The binder covers a patch of helices and connecting loops on a bacterial XRE family transcriptional regulator, where acidic and basic side chains lie among nonpolar ones and exposed backbone. It is a nanobody, and residues are numbered sequentially along each chain, not by an antibody scheme. All structures and binding effects described here are computed predictions, not measurements.

Target sequence: MSKPNPIPIRLKEARKRANMTQKELGIRIGMDQSSASSRMNHYEKDRHTPDVQTLQRMADELGVPLNYFFCENTESAELACLISRLSTEEKQKLIEQLNK

Starting design: QVQLQESGGGLVQPGGSLRLSCAASGFTFDNYHDSWVRQAPGEGREWVSDINGKYGTTFYADSVKGRFTIARDNVKNTLYLLMDSLKSDDTAVYYCARSYGAGIVRANFGPAHWGQGTQVTVSS

In silico complex, binder last:
């Protein structure tokens, strides 16, 4: 069985957390004001999948790491966000701890 | 090291104007957002406006749209908030912030760099 596409769920989750409408997020990443809402809705309804460059622009506006959009469950998505906020040194210490 | 310092606050009559400044130092990167947030006495923080550092795209809270203008001077690395048609409801401490994503500051859910704040008082 193919796994469900996590992008629509993660996008909606991050957008709502950032207190942004579909229209506002679309405009922020460079969509035309006349089409932003419908195009963003198509992403959240899994009618179209954004390319990686578009996902990166959304990540930048929403304040999530790019890999957030590929997390299959809420716990992994939260961890991705938390880890992205760590310094390089903090990440290295965490890697060492988890490898024990 | 990122440092932000606001200035330009003060006492002004209703209908008046002020320009707030936020001098930034200690970093240069393209993918940041600068924001203004205000906090009235006894209230939570209210997002006011932000600007995308790379594209210059601006956004405003409905309560200030048409009256406030956010701008950047990239040569001086300074953020501005031009406030016109001020009302008593605009009385607050105004903070500037810089973050990787606008959502972090707007919804107060992640790391950002903050200034110390500047008081704006609109009173007759």
């Amino acid at each position: 069985m193919s796994k469900p596409n996590p992008i629509p769920i993660r996008l909606k989750e991050a957008r709502k957390r950032a207190n942004m409408t579909q229209k506002e997020l679309g405009i922020r990443i460079g969509m035309d004001q006349s089409s932003a809402s419908s195009r963003m809705n198509h992403y959240e309804k899994d009618r179209h999948t954004p390319d990686v460059q578009t996902l990166q622009r959304m990540a930048d506006e929403l304040g999530v790491p790019l890999n957030y959009f590929f997390c299959e469950n809420t716990e992994s998505a939260e961890l991705a966000c938390l880890i992205s906020r760590l310094s390089t040194e903090e990440k290295q210490k965490l890697i060492e701890q988890l490898n024990k | 090291q990122v440092q932000l310092q606001e200035s330009g606050g003060g006492l002004v009559q209703p209908g008046g104007s002020l320009r707030l400044s936020c001098a930034a130092s200690g970093f240069t990167f393209d993918n940041y957002h600068d924001s203004w947030v205000r906090q009235a006495p006894g209230e939570g923080r209210e997002w006011v406006s932000d600007i995308n550092g790379k594209y210059g795209t601006t956004f405003y809270a409905d309560s200030v749209k048409g009256r406030f203008t956010i701008a950047r001077d990239n040569v001086k690395n300074t953020l501005y908030l031009l406030m016109d048609s001020l009302k008593s409801d605009d009385t607050a401490v105004y903070y500037c912030a810089r973050s990787y994503g606008a959502g972090i500051v707007r919804a107060n859910f992640g790391p950002a760099h903050w200034g110390q704040g500047t008081q704006v008082t609109v009173s007759s």

At the start, binder H33 in CDR1 and N52 in CDR2 hydrogen-bond to target E61, while binder D50 and F59 in CDR2 meet target R28. CDR3 spreads across target R17, A18, N19, E24, D60, E61, G63 and R85. Each trial modifies the current lead, the best design so far, and is compared with it. Substitutions are always in the binder, and target residues are labelled as such.

Trial 1 combines H33V in CDR1 with G101S in CDR3. H33 lies against target E61 and hydrogen-bonds to it, whereas G101 only grazes target D60, E61 and G63. The pair is predicted to strengthen binding and is carried forward. V33 has no stable contact, but S101 hydrogen-bonds to the backbone of target D60, E61 and G63. Binder R106 and A107 add contacts, while N52, Y100 and A102 lose hydrogen bonds. The serine plausibly anchors the loop, although the two substitutions are not tested separately.

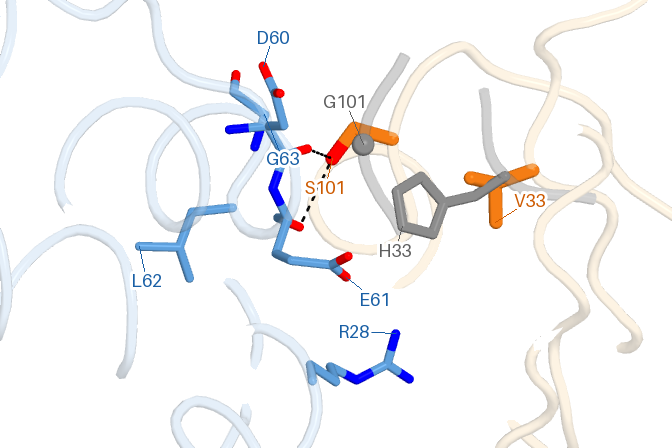
G101S and H33V near target D60, E61, L62 and G63, with old side chains in gray, new ones in orange and target residues in blue. Each close-up shows one of several predicted models, with close polar atoms joined by dashes; a bond that most other predictions lack is treated as absent in the text.

Trial 2 makes I104F in CDR3, where the isoleucine rests on target G63. Computed binding goes up, and the variant becomes the current lead. The pose shifts, with F104 settling on target A18. In CDR2, N52 regains its bond to target E61, K54 forms a salt bridge with target D60, and Y55 meets target R57, while S101 and G103 give up some backbone bonds. The ring may suit the small nonpolar surface of the alanine, though the repositioned CDR2 could matter as much.

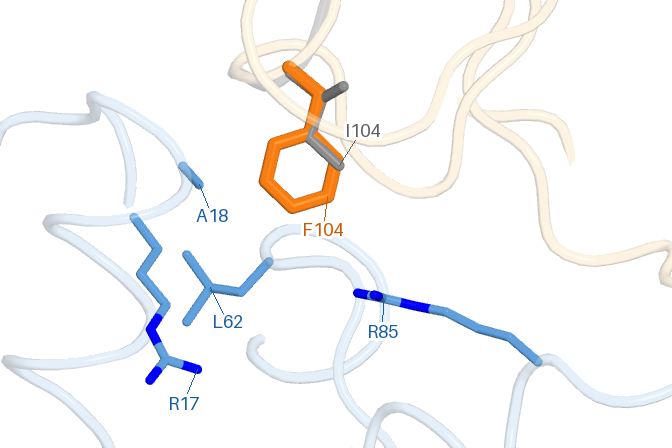
I104F near target R17, A18, L62 and R85, with the old binder laid onto the new pose.

Trial 3 introduces Y100A in CDR3, replacing a ring that now lies against target G63 and R85. The result is a predicted loss, so Y100 stays. The alanine makes no lasting contact, and F104 also leaves target A18, which suggests that a long side chain here helps seat the rest of the loop.

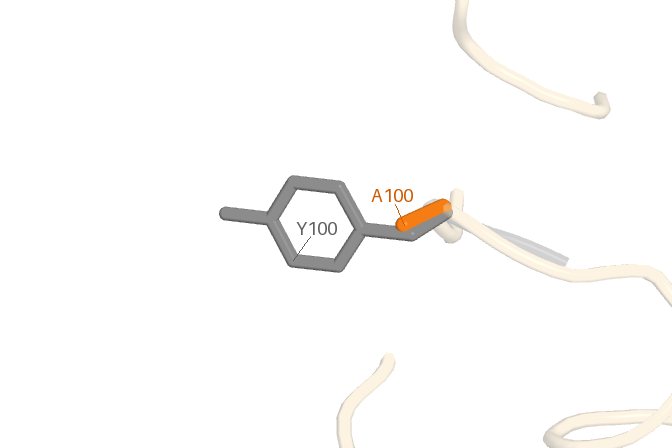
Y100A, with the old binder laid onto the new pose and no target residue close enough to be drawn.

Trial 4 tests F59E in CDR2, where the phenylalanine leans on target R28. Computed binding falls sharply, and the substitution is dropped. The complex cannot be placed reliably, so no new contacts can be assigned. A carboxylate might seem a natural partner for arginine, but it removes a flat packing surface, and binder D50 already offers that arginine a negative charge.

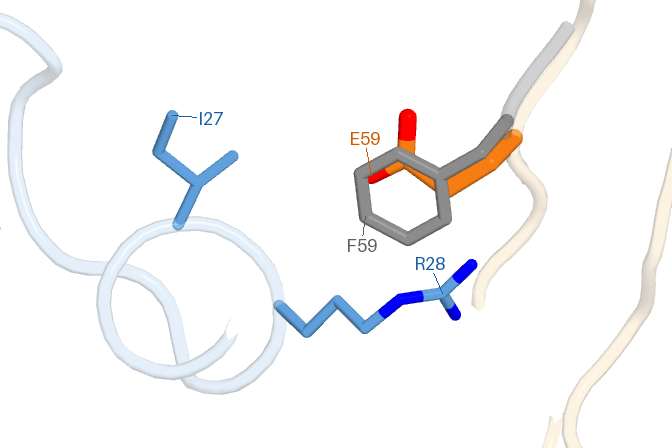
F59E beside target I27 and R28.

Trial 5 makes F59Y, adding a hydroxyl to the same ring on target R28. It comes out behind in the prediction, and F59 is retained. The tyrosine keeps the packing and adds a hydrogen bond to the backbone of target R28, so the contacts do not explain the loss. Possibly the bond fails to repay the cost of stripping water from the hydroxyl.

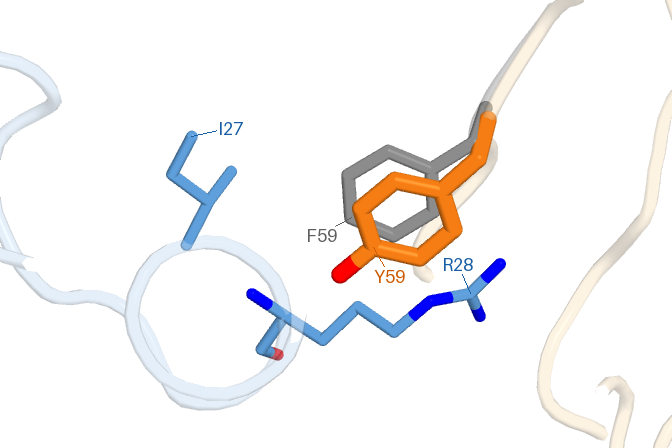
F59Y beside target I27 and R28.

Trial 6 combines F29Y and V33H in CDR1 with R106K and F109Y in CDR3. F29 and F109 have no stable contact in the current lead, V33 brushes target D60, and R106 pairs with target E24 while sitting near the like charge of target R28. The set yields a predicted gain, and all four are kept. The restored H33 bonds to the backbone of target D60 and rests on target E61. K106 has the same charged neighbours as the arginine, Y29 stays out of contact, and the backbones of Y109 and G103 both bond to target N19. These added polar contacts may account for the gain, but no single substitution can be credited.

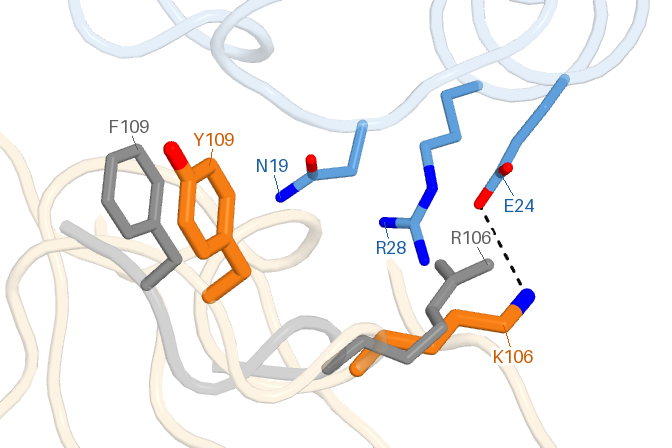
R106K and F109Y near target N19, E24 and R28.

Trial 7 brings together D30L and H33Y in CDR1 and Y55F and T57V in CDR2. H33 engages target D60 and E61, Y55 lies on target D60 and hydrogen-bonds to it, and D30 and T57 have no regular partner. The combination is predicted to weaken binding and is set aside. In a shifted pose, Y33 bonds to target E61, while L30, F55 and V57 make no lasting contact. N31 and K54 lose contacts with target D60, and N52 its bond to target E61. Erosion of the network around these two acids is a likely cause.

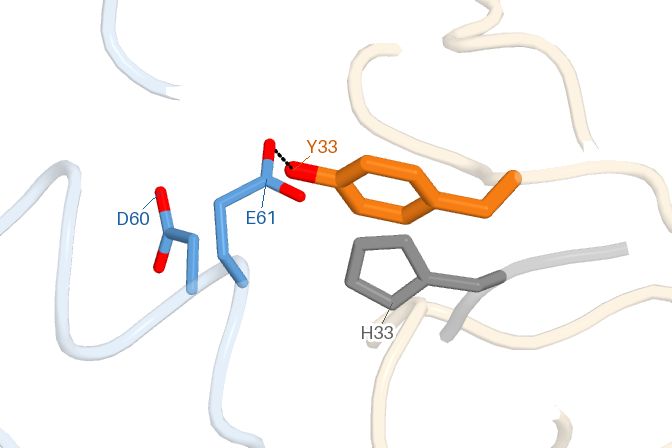
H33Y beside target D60 and E61.

Trial 8 makes G103Y in CDR3, at a glycine whose backbone bonds to target N19. Computed binding goes down, and the glycine stays. The tyrosine spreads over target A18, M20, E24 and R28, but both the G103 and Y109 bonds to target N19 disappear, as does the salt bridge from K106 to target E24. The added bulk appears to displace polar contacts worth more than its own packing.

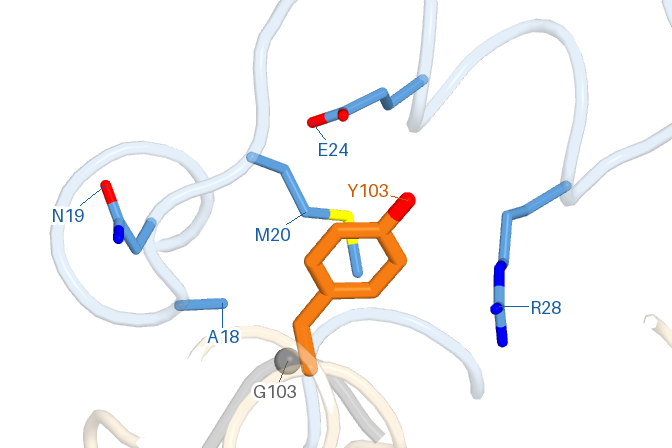
G103Y among target A18, N19, M20, E24 and R28.

Trial 9 pairs F59E with A107R in CDR3. F59 rests on target R28, and A107 on target N19. A large predicted loss follows, and neither is kept. E59 forms a salt bridge with target R28, and R107 forms one with target E24 while also bonding to the backbone of target N19. However, G103 and Y109 lose their bonds to that asparagine. The new ion pairs seem not to replace what is removed, and given trial 4, F59E alone could explain the result.

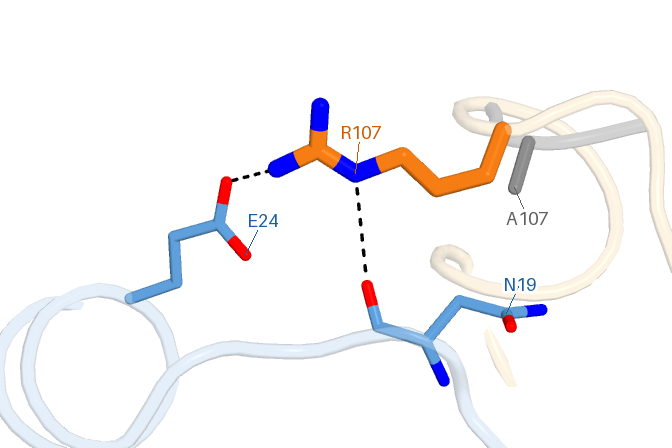
A107R near target N19 and E24.

Trial 10 tests F59H with Y100Q, replacing the rings that lie on target R28 and R85, respectively. Predicted binding is essentially unchanged, and the current lead stands. H59 still leans on target R28, and Q100 hydrogen-bonds to target R85. Each replacement preserves a contact with its arginine, which may be why the pair is tolerated, although opposing effects could also cancel.

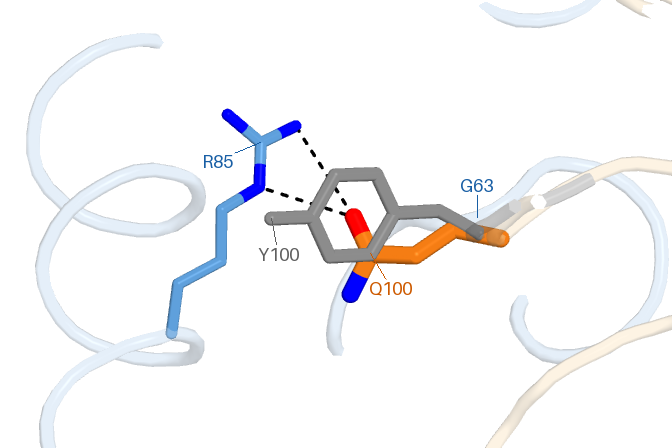
Y100Q near target G63 and R85.

Trial 11 introduces S101M in CDR3, where the serine bonds to the backbone of target E61 and touches target L62. The variant comes out far behind in the prediction and is discarded. Methionine reaches target A18 and L62 but has no hydroxyl for that bond. Although A102 and A107 gain contacts, F104 leaves target A18 and G103 releases target N19. The longer side chain probably competes with F104 for space and rearranges the loop.

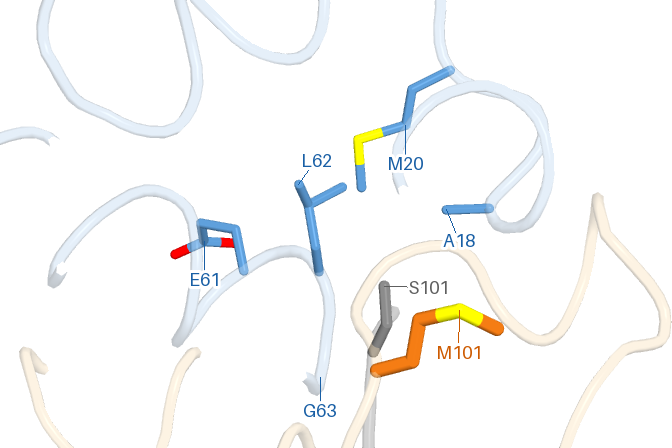
S101M among target A18, M20, E61, L62 and G63.

Trial 12 combines N31H in CDR1 with G103M. N31 touches and hydrogen-bonds to target D60, and the G103 backbone bonds to target N19. The pair is predicted to weaken binding and is not adopted. H31 only skims target D60, and M103 trades the backbone bond for packing on target A18 and M20. H33 and N52 gain bonds to target D60, but K54 and Y55 lose theirs. Either site could be responsible, though the exchange at position 103 resembles that in trial 8.

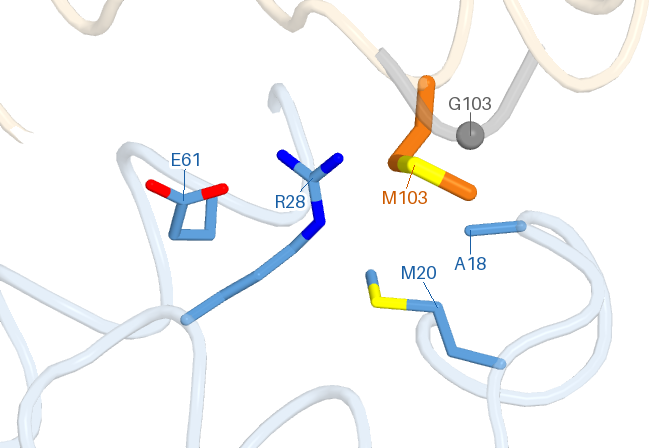
G103M near target A18, M20, R28 and E61.

Trial 13 returns two CDR3 positions to their starting residues with F104I and Y109F. F104 covers target R17 and A18, and the Y109 backbone bonds to target N19. Computed binding drops steeply, so F104 and Y109 remain. I104 hardly reaches its partners, F109 has no stable contact, and S101 and G103 lose their holds on target L62 and N19, respectively. The result agrees with trial 2 in favoring a ring at 104. Since Y109 bonds through its backbone, any role of its hydroxyl is presumably indirect.

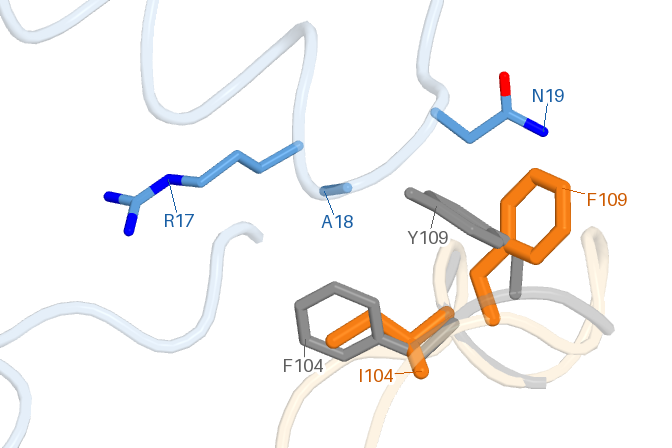
F104I and Y109F near target R17, A18 and N19.

Trial 14 makes Y100W and K106H in CDR3. Y100 lies on target R85, and K106 forms a salt bridge with target E24 close to target R28. The predicted loss is large, and both are rejected. W100 keeps the contact with target R85, but H106 only grazes target E24. The backbone bonds to target N19 vanish, along with the N31 bond to target D60. Histidine is shorter than lysine and mostly uncharged, making the missing salt bridge a plausible cause, though this pair does not isolate it.

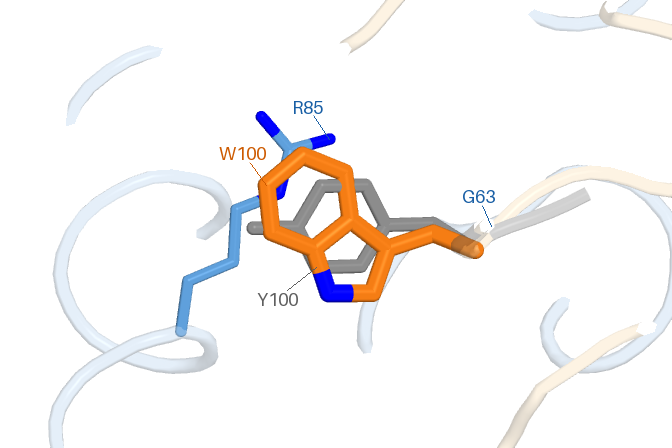
Y100W near target G63 and R85.

Trial 15 tests F59W, enlarging the CDR2 ring that sits on target R28. It comes out about level in the prediction, and the current lead keeps F59. Tryptophan covers target I27 as well as R28, so the site seems to have room for a larger ring without rewarding the extra contact.

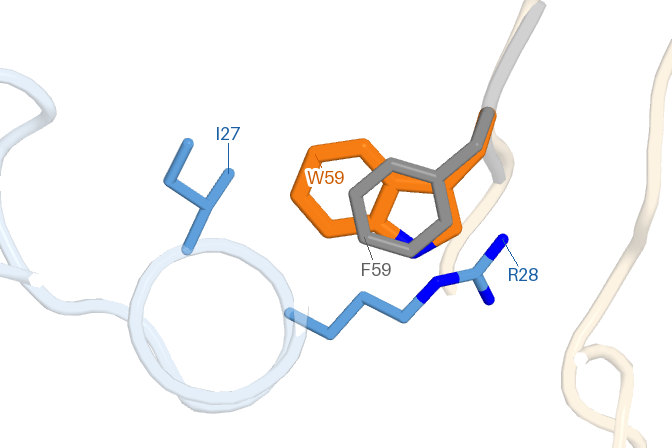
F59W beside target I27 and R28.

Trial 16 combines Y100A and S101G in CDR3. Y100 touches target R85, while S101 engages target L62 and the backbone of target E61. Computed binding goes down, and the current lead is unchanged. The pose shifts and both small residues make only glancing contact. F104 meets target G63 and A102 bonds to target E61, but H33 and G103 lose their hydrogen bonds. Because Y100A is unfavorable alone, the share due to S101G is uncertain.

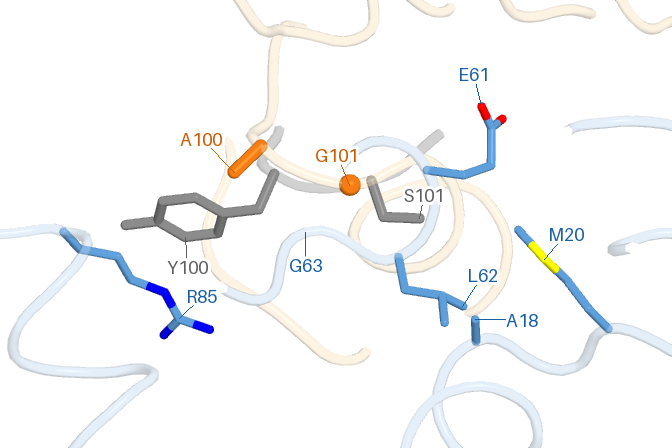
S101G and Y100A near target E61, L62, G63 and R85.

Trial 17 makes K54H and F59D in CDR2 with K106Y and A107Q in CDR3. The lysines form salt bridges with target D60 and E24, F59 leans on target R28, and A107 touches target N19. The set is predicted to weaken binding greatly and is dropped. No reliable arrangement of the complex emerges, so contacts cannot explain the result. Removing two positive charges that face acids, while again swapping the ring at 59 for a carboxylate, is a reasonable suspect.

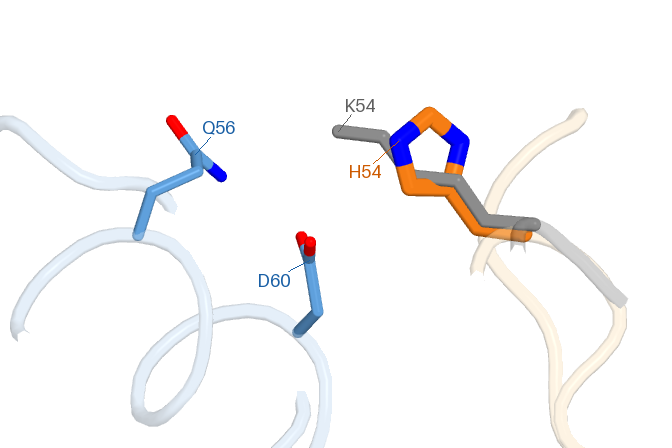
K54H near target Q56 and D60, with the variant laid onto the earlier design's pose.

Trial 18 introduces G53L in CDR2, at a glycine with no stable target contact. It gives a predicted gain and joins the current lead. The leucine makes no lasting contact either, so the interface offers no direct explanation. It may restrict the loop that presents N52, K54 and Y55, but that is conjecture.

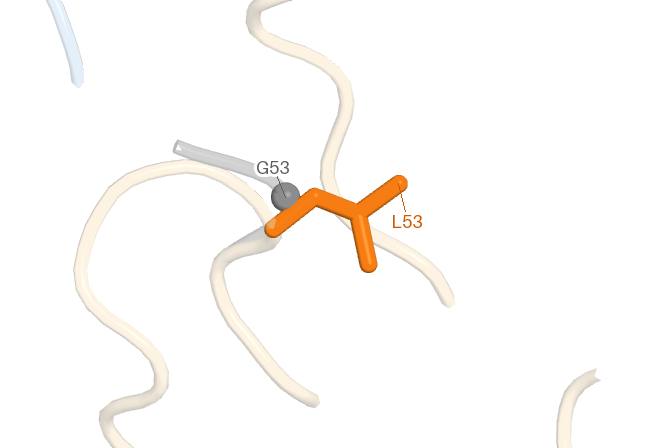
G53L, with no target residue close enough to be drawn.

Trial 19 tests K106H alone, replacing the lysine that pairs with target E24 near target R28. The variant falls far behind in the prediction, and K106 stays. H106 has no stable partner, and a new contact between Y109 and target R17 does not compensate. This supports the inference that the salt bridge matters despite the nearby like charge, and that K106H could suffice to explain trial 14.

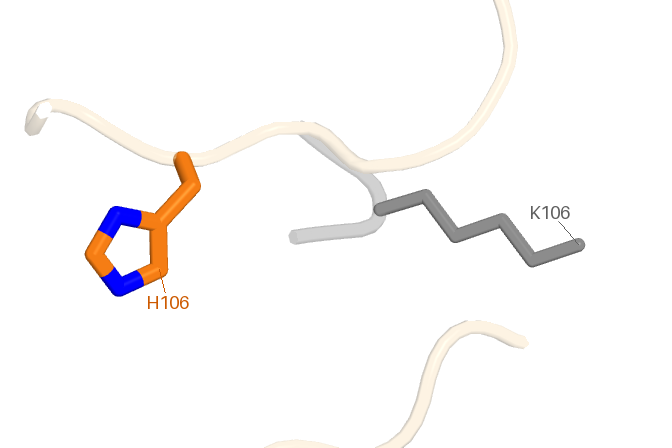
K106H, with the old binder laid onto the new pose and no target residue close enough to be drawn.

The best design overall is the one from trial 18, which has a confidently modelled interface and is predicted to bind far more strongly than the start. It carries F29Y, G53L, G101S, I104F, R106K and F109Y, with position 33 back at histidine.

Final design: QVQLQESGGGLVQPGGSLRLSCAASGFTYDNYHDSWVRQAPGEGREWVSDINLKYGTTFYADSVKGRFTIARDNVKNTLYLLMDSLKSDDTAVYYCARSYSAGFVKANYGPAHWGQGTQVTVSS

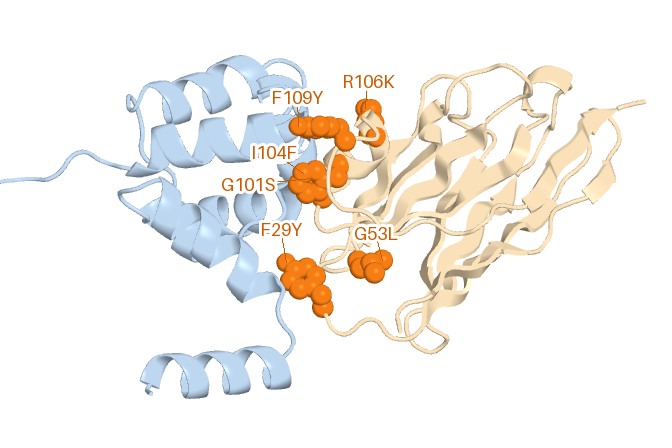
The whole final complex, with the target in pale blue, the binder in pale orange and the side chains that differ from the start as orange spheres.

Against this target, the predictions favor a binder that surrounds target D60 and E61 with hydrogen-bond donors and positive charge, here H33, N52, K54 and Y55. At target R28 they favor the acid D50 together with a ring at 59. Phenylalanine and tryptophan serve about equally, histidine is tolerated alongside Y100Q, and tyrosine does less well. Leucine is preferred to glycine at 53, even without a target contact.

In CDR3, the predictions favor a side chain at 100 long enough to reach target R85, a small hydroxyl at 101 for the backbone of target E61, an aromatic ring at 104 over target A18, and a long cation at 106 for target E24. G103, A107 and Y109 gather around target N19, largely through backbone bonds. The changes to avoid are an acid at 59, alanine at 100, bulk at 101 or 103, and histidine at 106. Added packing or new salt bridges are not expected to help when they displace the existing polar contacts.